Researcher: The target is an anti-sigma factor antagonist from Fusobacteriota, possibly a single domain of it.

Target sequence: MLEKEIVNNRVIVSIDMDFTIQEARELKREMKIWEAEDIINVVLDMSRVKYIDSSAIGVLVTLLKYTKKQNGSLKLYSVGDDVMRILKLVNLVSFFDITDKLE

Starting nanobody, numbered sequentially: QVQLQESGGGLVQAGGSLRLSCAASGSTLRGYIAGWYRQAPGKEREQVAGILPTGIALYADSVKGRFTISRDNDTVYLQMNSLKPEDTAVYYCAAVRLDRRTRKIGPLYWGQGTQVTVSS

Predicted starting complex, target first:
Amino acid sequence: MLEKEIVNNRVIVSIDMDFTIQEARELKREMKIWEAEDIINVVLDMSRVKYIDSSAIGVLVTLLKYTKKQNGSLKLYSVGDDVMRILKLVNLVSFFDITDKLE
Amino acid sequence: QVQLQESGGGLVQAGGSLRLSCAASGSTLRGYIAGWYRQAPGKEREQVAGILPTGIALYADSVKGRFTISRDNDTVYLQMNSLKPEDTAVYYCAAVRLDRRTRKIGPLYWGQGTQVTVSS
């Protein structure tokens, strides 16, 4: 189960070392809950993520579409160099707000 | 230990087509994410397209609908149609291994580049 912190209409989700199909499925389930509770701002804490796969890339695109539809935001916090190289290679970096600072 | 070599670049008139190939040696590309970048003179290197080990493809907006990335076990292709002068650049192949068994992301490999020039 992904660790979550909700304050107002923002959720911070902490992802474990592997961001794979299990994490992607859980995030998809959470999006249904977030829509019902008007949570429109999502931060993914990726500081511990060492590995991602196709499922993770797919759900990142889905999250981006969700937050845009809701007029909210998606931030990727503390993305490591290896994961950054993957996002660059699949042409996703320019679509995400990638930051090392949370407000 | 993968070496990447691009081919298929050249001079083409606007509206024309080119097909780039990126051949791997030393190893296959099975299990790799691969992609194409390009760099025009005086500009930053930019992503063009990427392809997952599963074959799922993603594209930069500037080439979507005109370019198609594809792959087999040891070669990555970029079919470029409806070429425009702004597509003129050196095109680079890149690949990185996703190792499912060890849960590790390998190093990023680059080819040496192939020149594509689109005349008006």

Modeller: Every structure and outcome here is computed by structure prediction, with no binding measured.

Researcher: What does L58Y do in the nanobody's CDR2?

Modeller: Leu58 rests against the target's Val90 and Leu92. The mutation brings a large predicted gain and becomes the parent. Tyr58 hydrogen-bonds to the Val90 backbone and packs against target Leu92 and Phe95. The pose shifts, bringing binder Ile33 and Pro53 onto target Ser54. Tyrosine probably suits this spot by offering both a ring for the hydrophobic patch and a hydroxyl for the backbone.

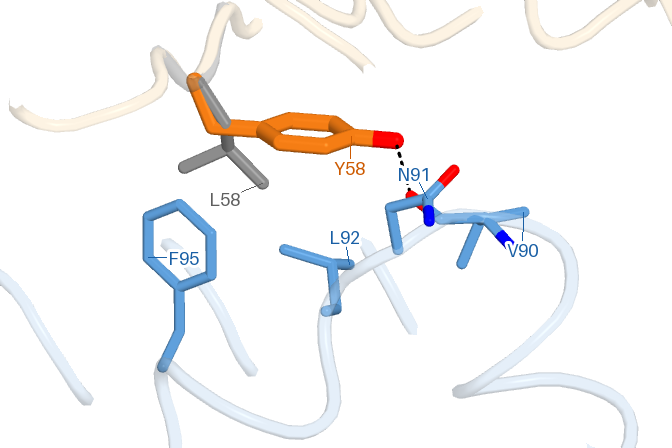
L58Y beside target Val90, Leu92 and Phe95, with the old side chain gray, the new orange and the target blue. In every panel, a dashed line is a polar contact in that particular model; the text goes by what most predictions agree on, which may be fewer bonds.

Researcher: What about I33R/L98K?

Modeller: Ile33, in CDR1, contacts target Ser54 and Val90, while Leu98, in CDR3, contacts Asp53 and Ile86. The predicted loss is large, and no reliable pose emerges. Placing charges against hydrophobic Val90 and Ile86 may be costly, though either mutation could be responsible.

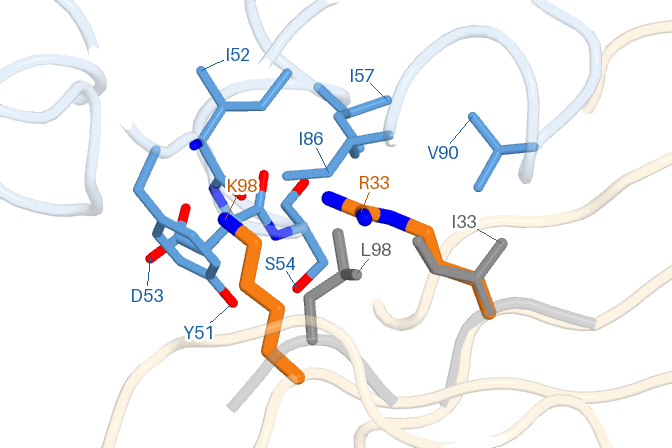
I33R/L98K overlaid on the parent's pose, near target Asp53, Ser54, Ile86 and Val90.

Researcher: And D99S/R103K, both in CDR3?

Modeller: Asp99 hydrogen-bonds through its backbone to target Tyr51. Arg103 lies against that tyrosine and forms a salt bridge with target Asp18. This mutant gives a predicted gain and takes over as parent. Ser99 and Lys103 keep the same contacts, which leaves the improvement unexplained.

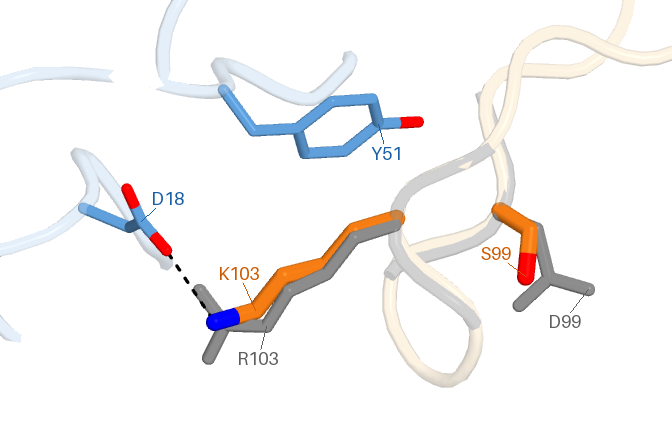
D99S/R103K with target Asp18 and Tyr51.

Researcher: How does L52F/V96L/R100Y fare?

Modeller: Leu52, in CDR2, touches target Ile57. In CDR3, Val96 touches target Leu89, and Arg100 pairs with Asp53. The result is a predicted loss. In a shifted pose, Phe52 reaches target Ser54, Ile57, Ile86 and Val90, Leu96 moves to Arg85 and Ile86, and Tyr100 turns to Tyr51. The Asp53 salt bridge goes, as does the hydrogen bond from framework Tyr37 to target Asn91. The added bulk may displace the binder.

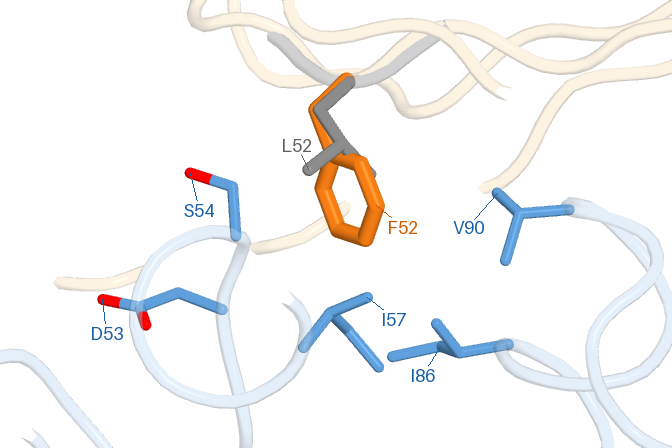
L52F near target Ser54, Ile57, Ile86 and Val90, with the parent overlaid on the new pose.

Researcher: What happens with P53M/Y59R/S99R?

Modeller: In CDR2, Pro53 sits on target Ser54 and Tyr59 grazes Phe95, while Ser99 holds the backbone bond to Tyr51. Together the mutations cause a large predicted loss. Arg59 makes a backbone bond to target Asn91, but Met53 and Arg99 hardly reach the old partners, and the pose moves. Losing proline's rigidity or the Tyr51 bond could contribute.

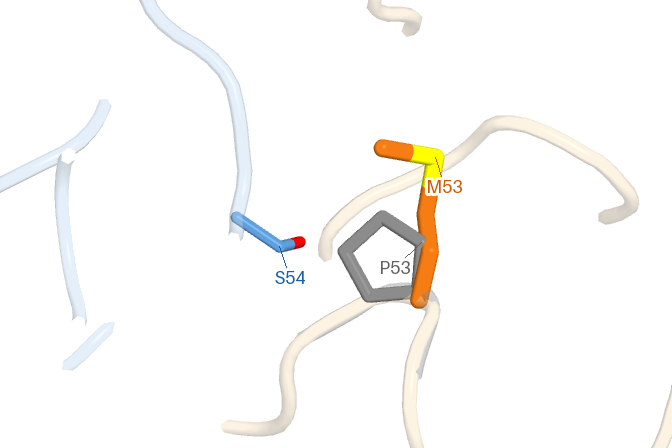
P53M beside target Ser54, with the parent overlaid on the new pose.

Researcher: And Y59W/S99L/I105M?

Modeller: Tyr59 skims target Phe95, Ser99 bonds to Tyr51, and CDR3's Ile105 leans on Ile86 and Leu89. A large loss is predicted, with no dependable pose. Flexible methionine may fit that hydrophobic surface less well than branched isoleucine, but its effect is not isolated.

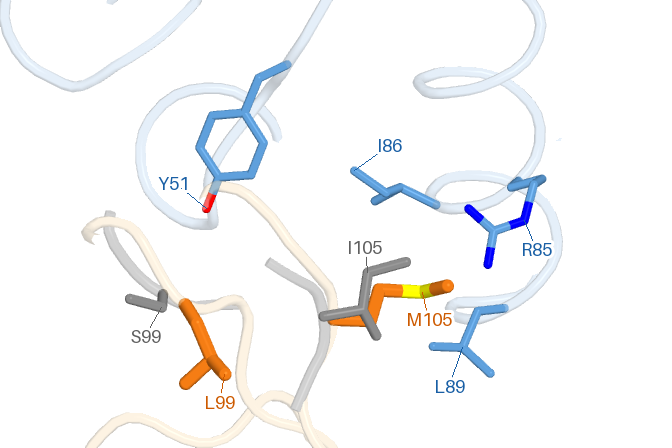
S99L and I105M near target Tyr51, Ile86 and Leu89.

Researcher: What of L52F/K103L/K104W?

Modeller: Leu52 meets target Ile57, Lys103 pairs with Asp18, and Lys104 makes a backbone bond to Tyr51. This is a large predicted loss, and the binder cannot be placed with confidence. Leucine cannot form the Asp18 salt bridge, which is one possible cause.

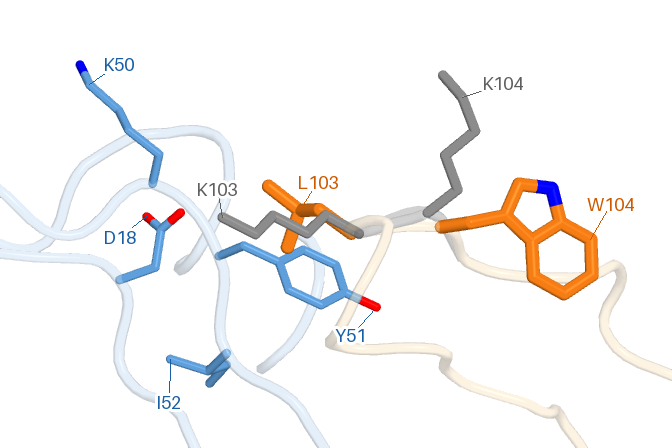
K103L/K104W overlaid on the parent's pose, near target Asp18 and Tyr51.

Researcher: How about L52G/Y59V/K104Q?

Modeller: The old residues contact target Ile57, Phe95 (faintly) and Tyr51, respectively. The mutant shows a large predicted loss and an uncertain pose. Glycine removes the side chain that covers Ile57 and may loosen CDR2, although the other mutations could matter too.

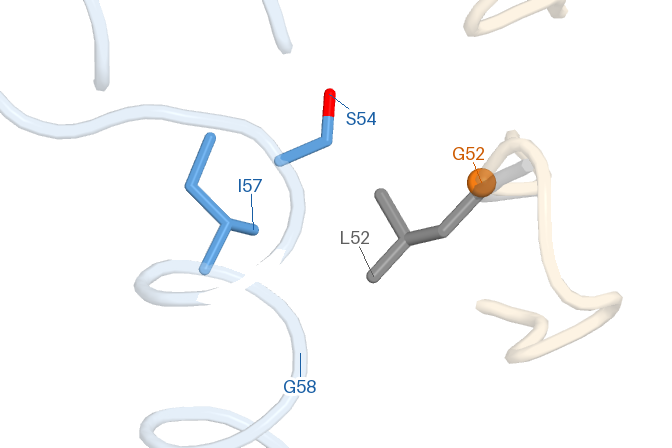
L52G overlaid on the parent's pose, near target Ser54, Ile57 and Gly58.

Researcher: What does I56V/S99N/R100S do?

Modeller: Ile56, in CDR2, packs against target Gly58 and Val61. Ser99 bonds to Tyr51, and Arg100 has its salt bridge with Asp53. A predicted gain makes this the new parent. Val56 retains the Val61 contact, Asn99 keeps the backbone bond, and Ser100 hydrogen-bonds to Asp53. A short polar group may serve that aspartate as well as a long charged one, but the credit cannot be assigned from this mutant.

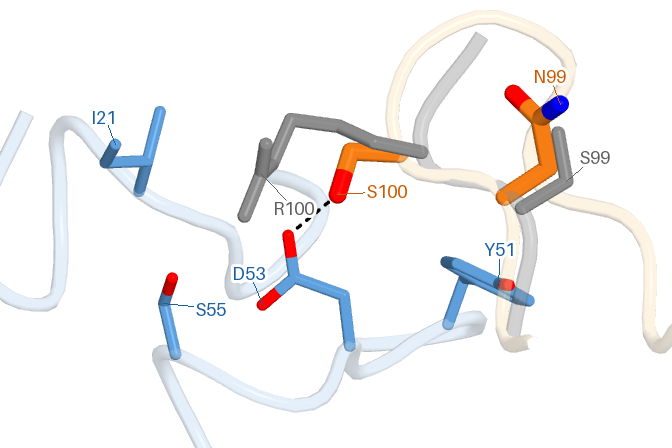
S99N/R100S near target Tyr51 and Asp53.

Researcher: And the reversal N99S alone?

Modeller: Asn99 bonds through its backbone to target Tyr51. The prediction is essentially unchanged, so the parent keeps Asn99. Serine makes the same bond, suggesting that the preceding gain comes from I56V, R100S or both.

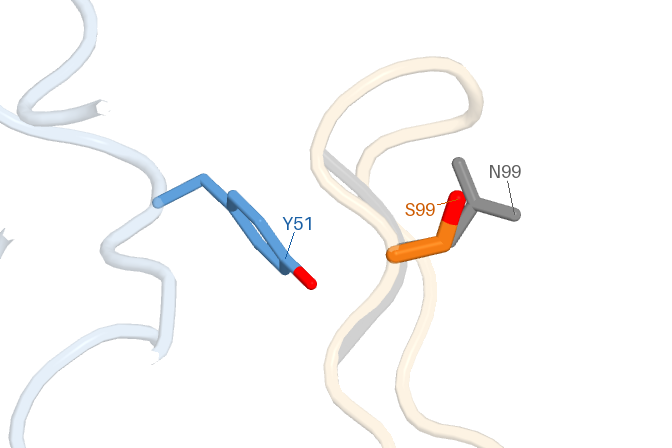
N99S beside target Tyr51.

Researcher: What about N99I?

Modeller: It alters the same partner of target Tyr51, and brings a predicted loss. The backbone bond survives, but neighboring Ser100 stops packing against target Asp53. A branched hydrophobic side chain may disturb a loop shape that serine and asparagine both allow.

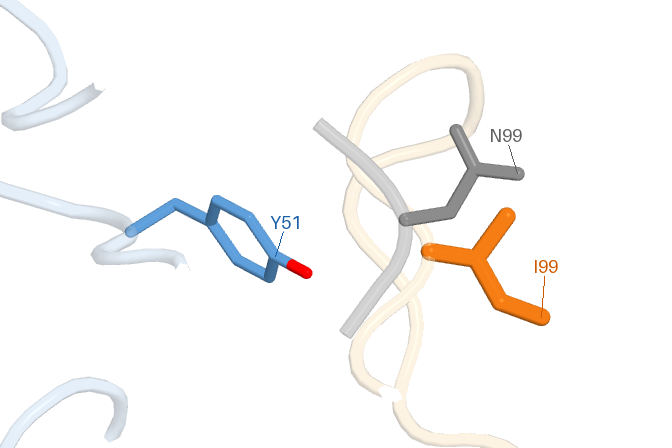
N99I beside target Tyr51.

Researcher: And N99I/K103M?

Modeller: Besides Asn99, this replaces Lys103, which lies on target Tyr51 and pairs with Asp18. Here the predicted loss is large, with no trustworthy pose. Methionine is similar to lysine in length but uncharged, so the steeper fall than with N99I alone suggests that the salt bridge matters.

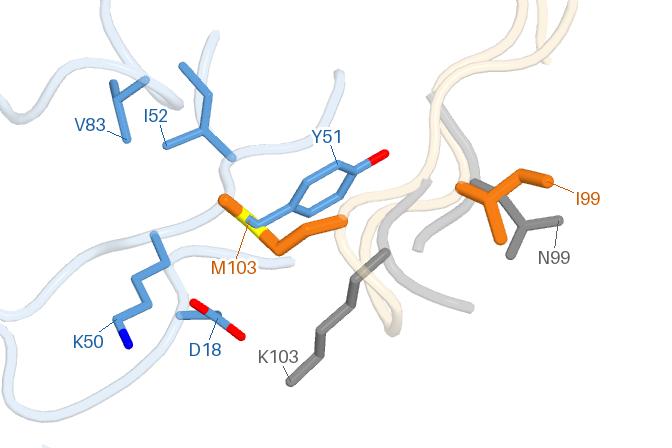
N99I/K103M overlaid on the parent's pose, near target Asp18 and Tyr51.

Researcher: How does A57G/Y58E/L108F do?

Modeller: Ala57, in CDR2, brushes target Lys65, and Leu108, in CDR3, brushes Leu89. Tyr58 engages target Val90, Leu92 and Phe95. The three yield a large predicted loss and a different pose. Phe108 packs against target Arg85 and Leu89, but Gly57 has no stable contact and Glu58 keeps only Leu92. Glutamate probably suits this patch poorly, having neither a ring nor a hydrogen-bond donor in its side chain.

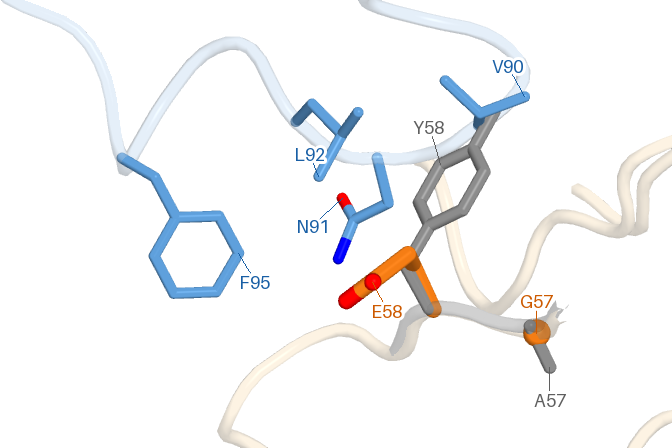
A57G/Y58E near target Val90, Leu92 and Phe95, with the parent overlaid on the new pose.

Researcher: What about L52K/P53L/Y58W?

Modeller: Leu52 covers target Ile57, Pro53 meets Ser54, and Tyr58 bonds to Val90. The prediction is a large loss, without a credible pose. Lysine brings a charge to a hydrophobic contact, leucine frees the backbone, and tryptophan lacks the hydroxyl. Any of these might be responsible.

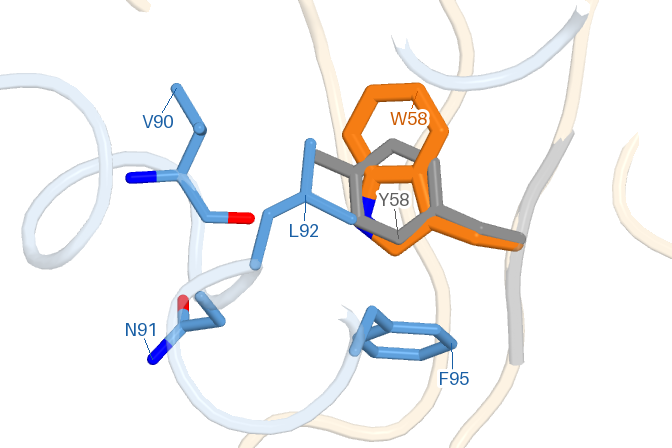
Y58W overlaid on the parent's pose, near target Val90, Leu92 and Phe95.

Researcher: And A57E by itself?

Modeller: Ala57 only just reaches target Lys65. The mutation gives a predicted loss. Glu57 grazes target Val61 and Lys65 without forming a salt bridge, and framework Gln47 loses its hydrogen bond to target Asn91. The local contacts offer no clear reason.

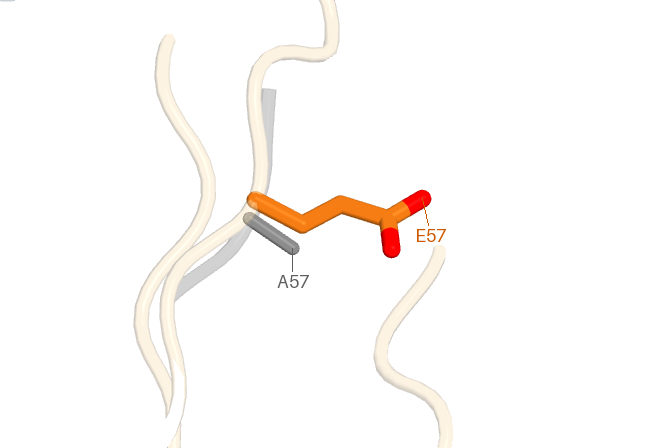
A57E, with no target residue close enough to be drawn.

Researcher: What happens with Y58F/S100D/I105P?

Modeller: Tyr58 bonds to target Val90, Ser100 bonds to Asp53, and Ile105 rests on Ile86. A large predicted loss follows, with the pose unresolved. Phenylalanine lacks the hydroxyl, aspartate could repel Asp53, and proline may distort CDR3, but these effects cannot be separated.

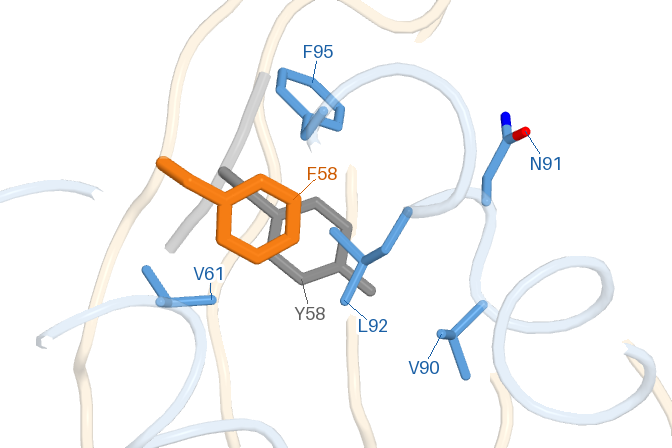
Y58F near target Val90, Leu92 and Phe95.

Researcher: And L52F/Y59R/L108N?

Modeller: Leu52 contacts target Ile57, while Tyr59 and Leu108 lightly touch Phe95 and Leu89. The outcome is a large predicted loss. Phe52 spreads across target Asp53, Ser54, Ile57, Ile86 and Val90, Arg59 grazes Asn91, and Asn108 hydrogen-bonds to Arg85. However, the pose shifts, pulling binder Ile33 and Pro53 off Ser54. The larger ring may be wedging the surfaces out of register.

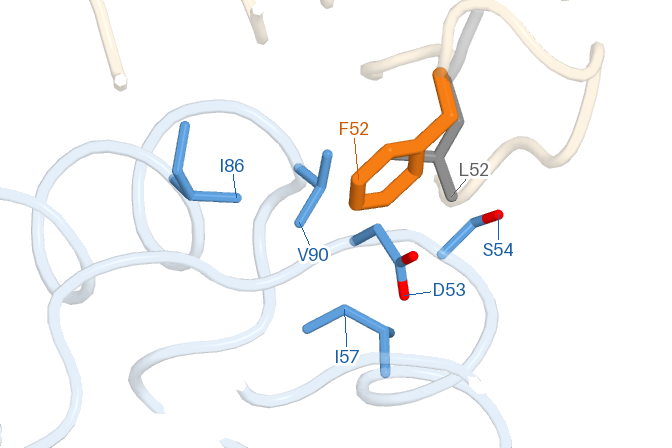
L52F near target Ser54, Ile57, Ile86 and Val90, with the parent overlaid on the new pose.

Researcher: Which design comes out best overall?

Modeller: The one carrying I56V/L58Y/D99N/R100S/R103K. It is a large predicted gain over the start, with moderate confidence in the modelled interface.

Final sequence: QVQLQESGGGLVQAGGSLRLSCAASGSTLRGYIAGWYRQAPGKEREQVAGILPTGVAYYADSVKGRFTISRDNDTVYLQMNSLKPEDTAVYYCAAVRLNSRTKKIGPLYWGQGTQVTVSS

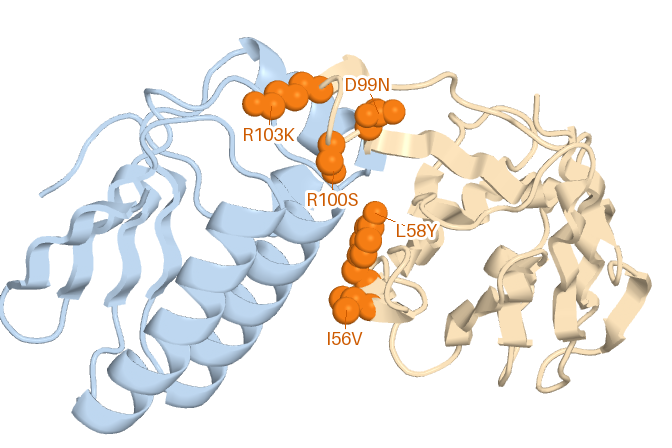
The final complex, with the target pale blue, the binder pale orange and the mutated side chains as orange spheres.

Researcher: What does this target want from a binder?

Modeller: The predictions most clearly favor tyrosine at binder position 58, bonding to the target's Val90 backbone and covering Leu92 and Phe95. Around it, they favor modest hydrophobic side chains: binder Ile33, Leu52, Val56, Val96, Leu98 and Ile105 cover target Val90, Ile57, Val61, Leu89 and Ile86. Binder Pro53 meets target Ser54, and framework Tyr37 and Gln47 hydrogen-bond to target Asn91.

Along CDR3, the preference is for serine or asparagine at 99, a hydrogen-bond donor such as serine at 100 for target Asp53, and a positive charge at 103 for target Asp18. The backbones of binder residues 99 and 104 hold target Tyr51.

The predictions disfavor isoleucine at 99 and glutamate at 57. Charges on the hydrophobic contacts, phenylalanine at 52, a neutral residue at 103 and replacing Tyr58 also look best avoided, though that evidence comes from combined mutations. Extra contacts at one position are no assurance of a predicted gain when the rest of the interface moves.